The target was a bacterial IS4 family transposase.

Target sequence: MSSPPPTSHSALARFLLTVALIGSRQLQRQCQRIQRDIDALSDEALLAWVQRSPTWSLRRWLTVAELIKRGHRWRDIHPRQ

Starting antibody Fv, with heavy (HC) and light (LC) chains each numbered sequentially: VH: QVQLQESGPGLVKPSETLSLTCTVSGFLYIDLEIHWVRQAPGKGLEWLGVIDYGGSPNYNTPFTSRLTISVDTSKNQFSLKLSSVTAADTAVYYCAREVRLALEHWGQGTLVTVSS VL: EIVLTQSPDFQSVTPKEKVTITCRASQSVMTIVHWYQQKPDQSPKLLIKHASELMSGIPSRFSGSGSGTDFTLTINSLEAEDAATYYCQQTFTLPDTFGQGTKLEIK

Computed backbone of the complex, before any changes:
Amino acid sequence: MSSPPPTSHSALARFLLTVALIGSRQLQRQCQRIQRDIDALSDEALLAWVQRSPTWSLRRWLTVAELIKRGHRWRDIHPRQ
Amino acid sequence: QVQLQESGPGLVKPSETLSLTCTVSGFLYIDLEIHWVRQAPGKGLEWLGVIDYGGSPNYNTPFTSRLTISVDTSKNQFSLKLSSVTAADTAVYYCAREVRLALEHWGQGTLVTVSS
Amino acid sequence: EIVLTQSPDFQSVTPKEKVTITCRASQSVMTIVHWYQQKPDQSPKLLIKHASELMSGIPSRFSGSGSGTDFTLTINSLEAEDAATYYCQQTFTLPDTFGQGTKLEIK
Repeated sequence: MSSPPPTSHSALARFLLTVALIGSRQLQRQCQRIQRDIDALSDEALLAWVQRSPTWSLRRWLTVAELIKRGHRWRDIHPRQ
Repeated sequence: QVQLQESGPGLVKPSETLSLTCTVSGFLYIDLEIHWVRQAPGKGLEWLGVIDYGGSPNYNTPFTSRLTISVDTSKNQFSLKLSSVTAADTAVYYCAREVRLALEHWGQGTLVTVSS
Repeated sequence: EIVLTQSPDFQSVTPKEKVTITCRASQSVMTIVHWYQQKPDQSPKLLIKHASELMSGIPSRFSGSGSGTDFTLTINSLEAEDAATYYCQQTFTLPDTFGQGTKLEIK
């Protein structure tokens, strides 16, 4: 993988390394924990959480998916910047 | 359970760089976010910044030119460096873990004094 | 940046009485406000998250309410161990910010 500007690709590389080190069973438990946290949060909290998440975060993608499931439009939940 | 421990030198000379480490133990979380908060003696809490395990920091505005927050994933260590310190930077420095937008877990804090 | 202003800065209170601390945000933070207790020489401790969710292990005499810009922490029957400094925090918008703190003492 090339070394582009440090914002998105550096975060992606670190995310992929973290997943590789954890193993599949721990990854599944982490995803289930994240989903339980998402299920417990209000729409306002999920919107705030999306804006704070790195672009390549599993948490961000699961949060966006939940907001769409709750009836929000992509444009209304798209992170600024 | 996640546990946090701050460490670093307690005394830093003016104009030098303050350097602290937060060591995280317990379960490794892929959505781990570590915040740095400081408190000058007798004063309130001041938010410095946050970093996720992927290494993407966000800084409080007054510190953007002096503050570097980073992570070493091989050691589960988060670092704070504050350059060009003055006596105003004397404070107890905390690292804290965010859970669902709130700071649920805090380290014990480490006092850093800026003095000749 | 969102400024949080707490009131009062200091309050001396008789045990068993009700205490109310307010936190006003300079713009709406919806419900994304948290309350911390800090005793001398200790780290802050999260009491209430998301305006009204009481953390596990926190006595039920603590409660929180509010949304938008006005938030309240209430201690219904003050105990001696509640003497501490209390901070509100918003995490709706970066940079995260804290209120200036409210110190409670026992009369």

All structures and binding effects here were computed predictions, not measurements.

## Mutant 1: HC D31N/R100H, LC T31I/M55A

HC D31 formed a salt bridge with target R33, and HC R100 lay against target D37 and L41. Neither LC residue had a consistent contact. The mutant ranked worse than the starting design, which remained the baseline. It could not be placed reliably on the target, and no single mutation could be blamed.

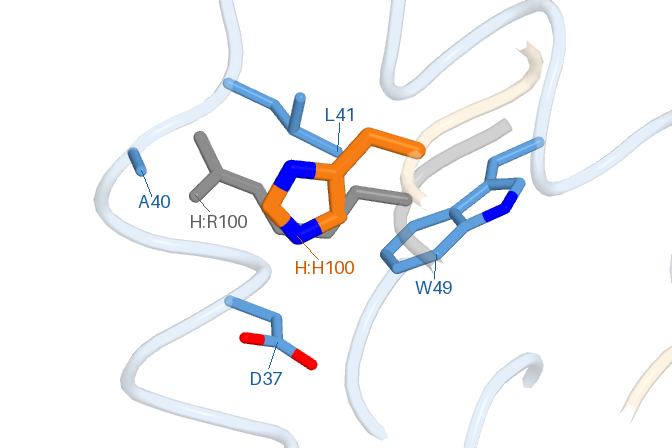
HC R100H near target D37, L41 and W49, with the old side chain gray, the new one orange and target residues blue. Each close-up shows one of several predicted models, with close polar atoms joined by dashes; the text follows the consensus of the predictions, so the two can differ.

## Mutant 2: HC D52S

HC D52, in CDR-H2, rested against target P54. Serine was predicted to stabilize the complex and entered the baseline. It kept that contact, while LC F92 gained one with target A48. A small neutral group may suit the proline's nonpolar ring better than a carboxylate, which is costly to shield from water.

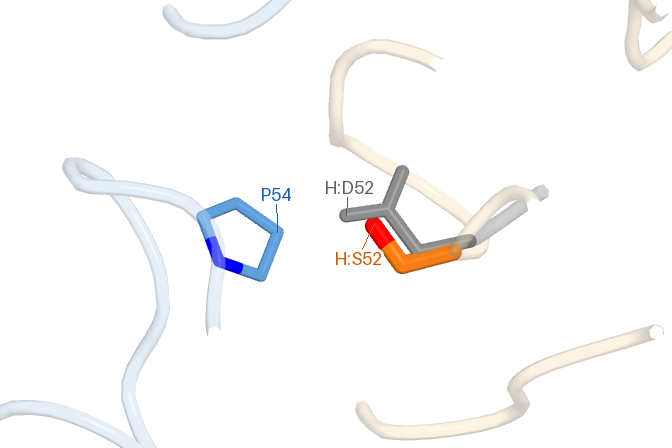
HC D52S beside target P54.

## Mutant 3: HC G55F/L101Y

HC L101, in CDR-H3, sat among target A45, W49 and R52, while HC G55 had no regular partner. The pair ranked far worse and was dropped. No dependable binding geometry emerged. Losing glycine's flexibility or burying a tyrosine hydroxyl could each have contributed.

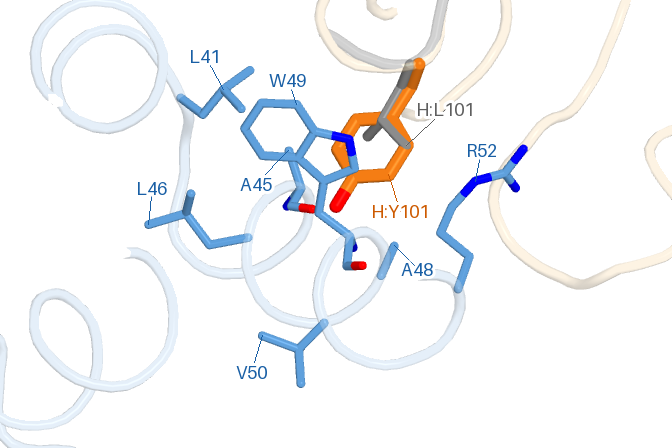
HC L101Y overlaid on the baseline pose, near target L41, A45, W49 and R52.

## Mutant 4: HC R100L, LC T31L

In this baseline, HC R100 formed a salt bridge with target D37, and LC T31 hydrogen-bonded to target E44. The two leucines were expected to hurt badly and were not kept. Their placement was uncertain, but neither side chain could supply a polar partner for those acidic residues, a plausible cause.

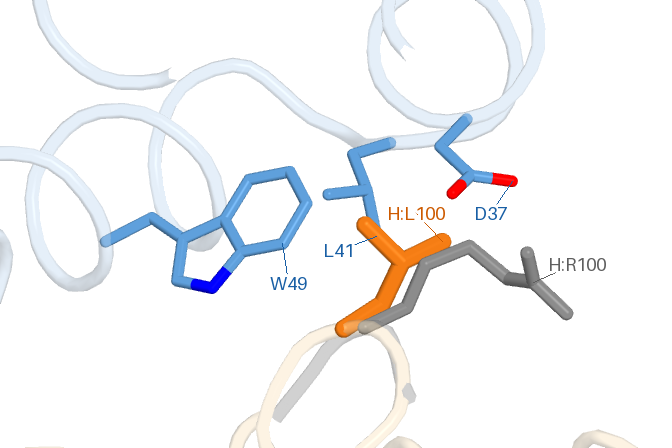
HC R100L overlaid on the baseline pose, near target D37, L41 and W49.

## Mutant 5: HC S56H, LC F92V

HC S56 had no lasting contact, while LC F92, in CDR-L3, leaned on target A48. The ranking was essentially unchanged, and the baseline stood. The histidine reached target P54, whereas the valine only grazed target A48 and R52, so a gain and a loss may have cancelled.

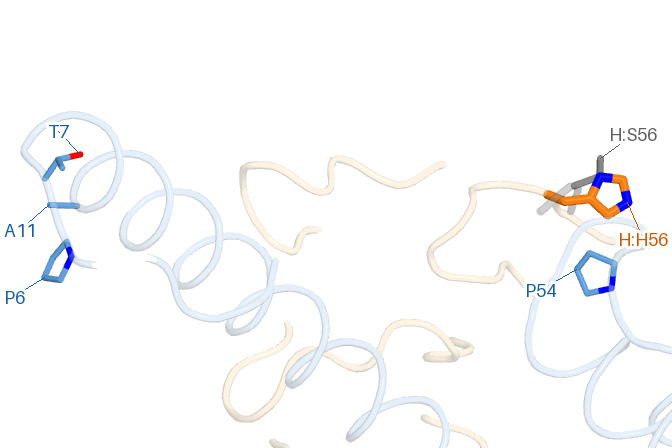
HC S56H near target P6, T7, A11 and P54.

## Mutant 6: HC R100H

HC R100, in CDR-H3, paired its charge with target D37 and touched target L41. With histidine, the modelled interaction got weaker, so arginine stayed. Histidine reached both residues, but the salt bridge became a hydrogen bond, and HC D31 lost contact with target R59. The site probably favored a full positive charge, which histidine usually lacks.

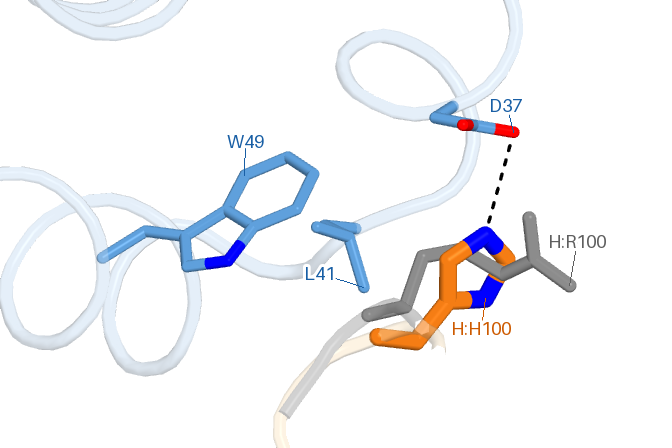
HC R100H beside target D37, L41 and W49.

## Mutant 7: HC I30K

HC I30, in CDR-H1, lay against target Q30 and hydrogen-bonded to it through the backbone. Lysine was predicted to destabilize the complex severely and was discarded. The mutant had no clear placement. Since the isoleucine had also touched target I34 and L58 in the starting design, its surroundings may have been too nonpolar for a charge.

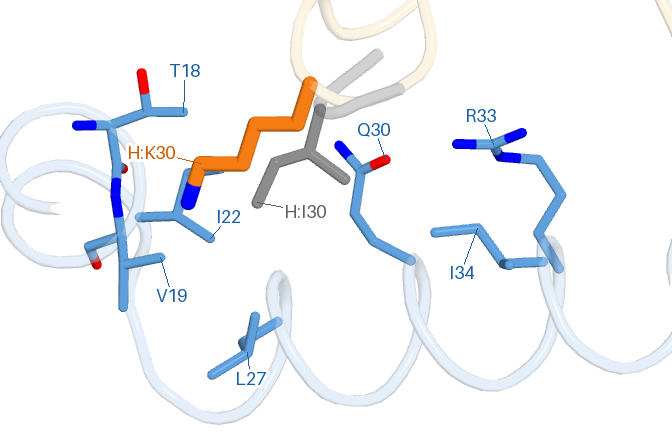
HC I30K overlaid on the baseline pose, among target V19, I22, L27, Q30 and I34.

## Mutant 8: LC F92L

LC F92 contacted target A48. Leucine ranked worse, leaving the baseline unchanged. It merely brushed target E44 and A48, although HC R100 gained contact with target W49. The broad ring probably covered the alanine better. In mutant 5, HC S56H may have masked a similar loss.

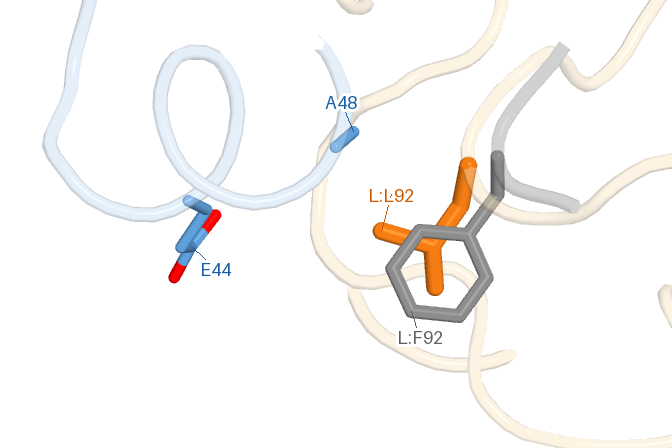
LC F92L near target E44 and A48.

## Mutant 9: HC N58R, LC M30G

HC N58, in CDR-H2, hardly reached target R52, and LC M30, in CDR-L1, rested on target E44. The modelled interaction got stronger, and both mutations were carried forward. The arginine hydrogen-bonded to the backbone of target R52, while the glycine kept little contact with target E44. The new bond may have helped, but neither mutation was tested alone.

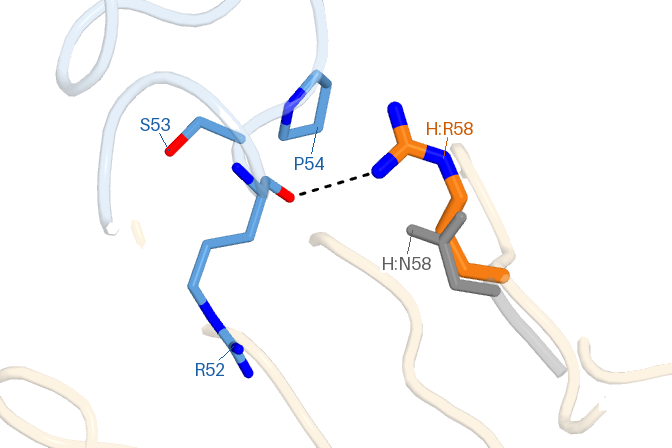
HC N58R beside target R52, S53 and P54.

## Mutant 10: LC G30K/T91Q

LC G30 skimmed target E44, and LC T91, in CDR-L3, made a backbone hydrogen bond to target R52. This pair was expected to help and became the baseline. Glutamine preserved the backbone bond, and lysine restored packing against target E44. A positive charge beside that glutamate was a possible reason, though its effect was not isolated.

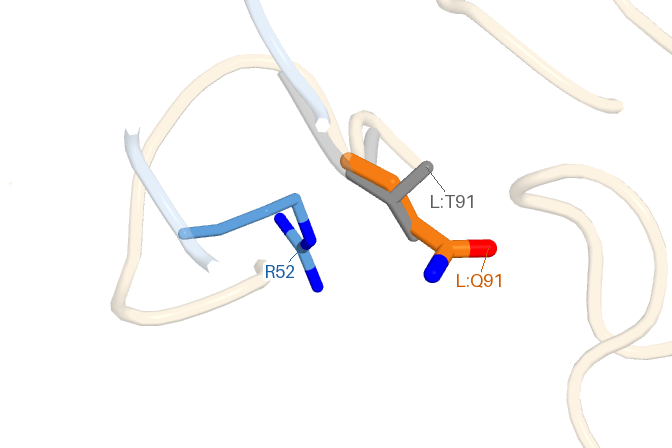
LC T91Q beside target R52.

## Mutant 11: HC L101F

HC L101 still nestled against target A45, W49 and R52. Phenylalanine ranked far worse on this baseline, and the mutant was set aside. The binder shifted, with the ring meeting target D37, I38, L41, W49 and R59, and HC R100 lost its salt bridge to target D37. Accommodating the ring here apparently cost more than its new contacts returned.

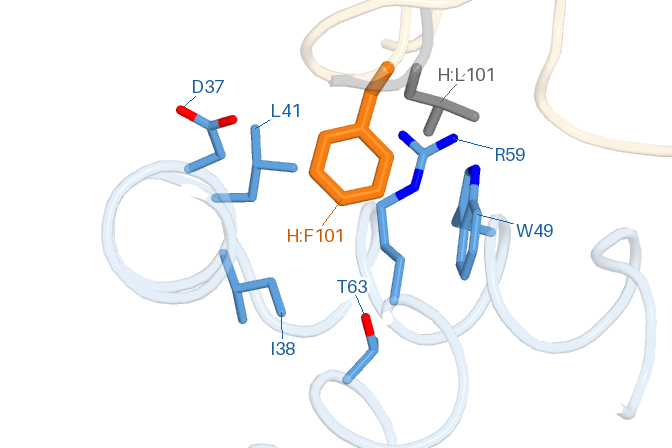
HC L101F near target D37, I38, L41, W49 and R59, with the previous binder overlaid on the new pose.

## Mutant 12: HC D31L/L101D

HC D31 paired with target R33 and touched target I34 and R59, while HC L101 occupied the patch around target W49. The modelled interaction became much weaker, and the baseline held. No trustworthy arrangement was found. Removing a salt bridge and putting a charge on a largely hydrophobic patch were both plausible causes.

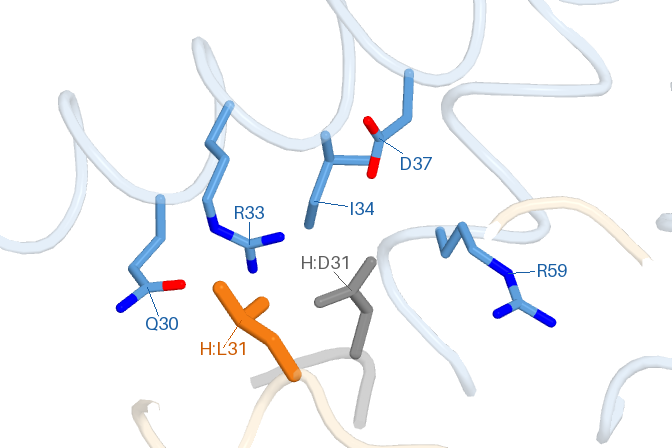
HC D31L overlaid on the baseline pose, near target R33, I34, D37 and R59.

## Mutant 13: HC R58N/L101F, LC K30H/Q91T

HC R58 bonded to the backbone of target R52 and touched target P54, and HC L101 contacted target A45, W49 and R52. LC K30 lay on target E44, and the LC Q91 backbone bonded to target R52. Together, the mutations were predicted to stabilize the complex, and all four joined the baseline.

The binder shifted, and this time phenylalanine kept the leucine's partners and added target L41. HC F27 gained target Q26 and Q30, and HC L28 gained target T18. Both LC positions held their contacts, while HC N58 had no steady one. The contrast with mutant 11 suggested that the ring's fit depended on the accompanying residues.

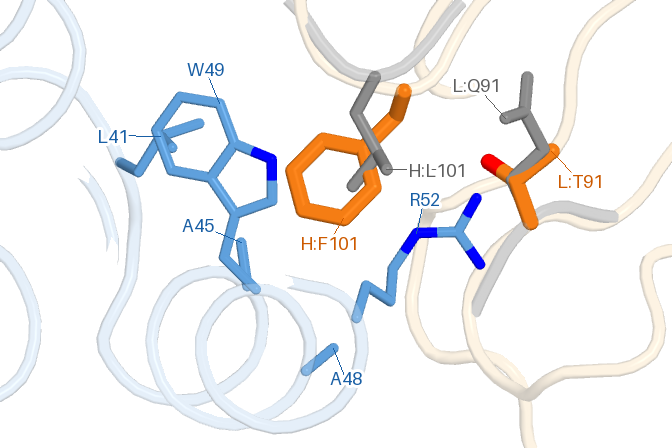
HC L101F and LC Q91T near target L41, A45, W49 and R52, with the previous binder overlaid on the new pose.

## Mutant 14: HC G55Q

The backbone of HC G55, in CDR-H2, now hydrogen-bonded to target R14. Glutamine was expected to hurt greatly, so glycine remained. The new residue lay against target P54 instead. Despite new bonds to target R59 elsewhere, HC D31 lost its salt bridge to target R33, and HC I30 lost packing with target L27 and Q30. A side chain here may have disturbed the seating of both loops.

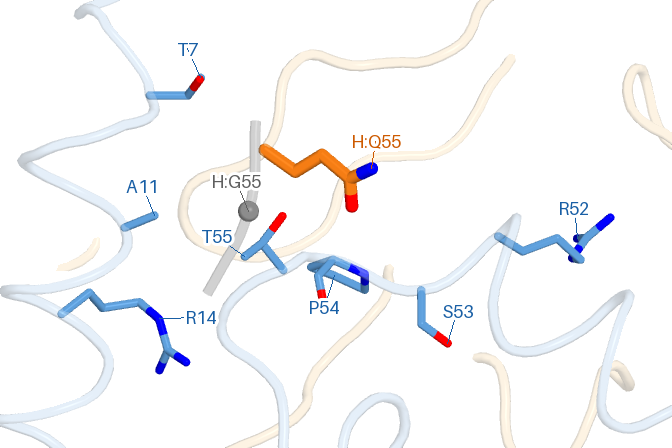
HC G55Q near target A11, R14 and P54.

## Mutant 15: HC S52D/G54S

HC S52 touched target P54, and HC G54 shared a backbone-to-backbone hydrogen bond with target W56. The mutant ranked worse and was not adopted. Aspartate kept the proline contact. HC S54 packed against target W56 but bonded to target R14, which lost its bond to HC G55. Aspartate had already ranked below serine at HC position 52, and the rearranged backbone bonds may have added to the cost.

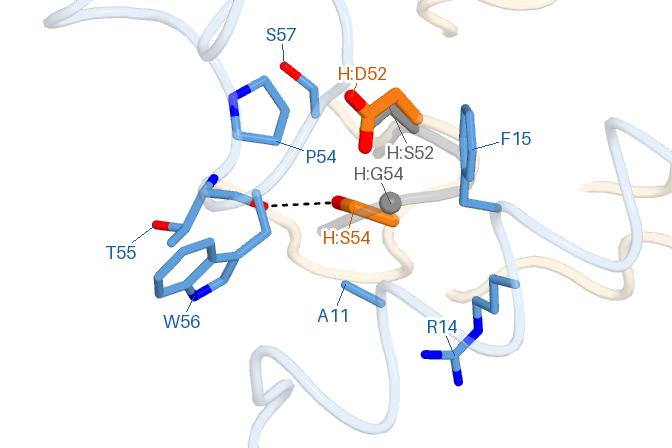
HC S52D/G54S near target R14, P54 and W56.

## Mutant 16: HC F101L

HC F101 contacted target L41, A45, W49 and R52. Returning to leucine was predicted to destabilize the complex greatly, so phenylalanine stayed. Leucine fell short of target L41. Farther away, HC L28 lost target T18 and L21, and HC I30 lost target F15. In this background, the ring seemed to support a pose that also seated CDR-H1.

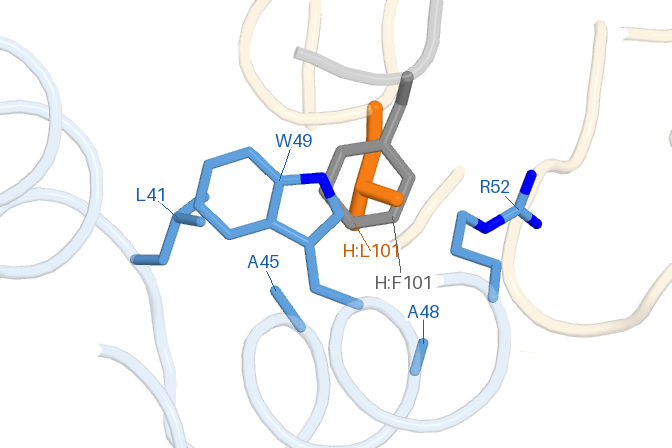
HC F101L among target L41, A45, W49 and R52.

## The best design and what the target favored

Mutant 13 was best overall and ranked far better than the start, differing from it by HC D52S/L101F and LC M30H.

Final sequence: VH: QVQLQESGPGLVKPSETLSLTCTVSGFLYIDLEIHWVRQAPGKGLEWLGVISYGGSPNYNTPFTSRLTISVDTSKNQFSLKLSSVTAADTAVYYCAREVRFALEHWGQGTLVTVSS VL: EIVLTQSPDFQSVTPKEKVTITCRASQSVHTIVHWYQQKPDQSPKLLIKHASELMSGIPSRFSGSGSGTDFTLTINSLEAEDAATYYCQQTFTLPDTFGQGTKLEIK

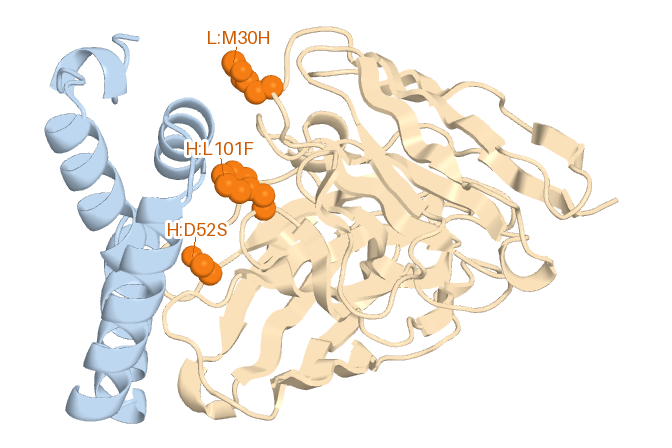
The final complex, with the target pale blue, the binder pale orange and side chains that differ from the start as orange spheres.

The predictions favored two hydrophobic anchors: HC I30 among target F15, V19, I22 and L27, and HC F101 against target L41, A45, W49 and R52. Phenylalanine outranked leucine there only alongside the other mutations of mutant 13. An aromatic ring was also preferred to leucine at LC 92, over target A48.

Complementary charges surrounded these anchors. HC R100 paired with target D37, HC D31 with target R33, HC E33 with target R59, and HC E98 and LC D96 with target R52, although only HC R100 was tested alone. In CDR-H2, the predictions favored small neutral residues: HC S52 beside target P54, and HC G54 and G55 offering their backbones to target W56 and R14.

The predictions argued against charges at the hydrophobic anchors, losing the positive charge at HC 100, aspartate at HC 52 and bulky side chains at HC 55.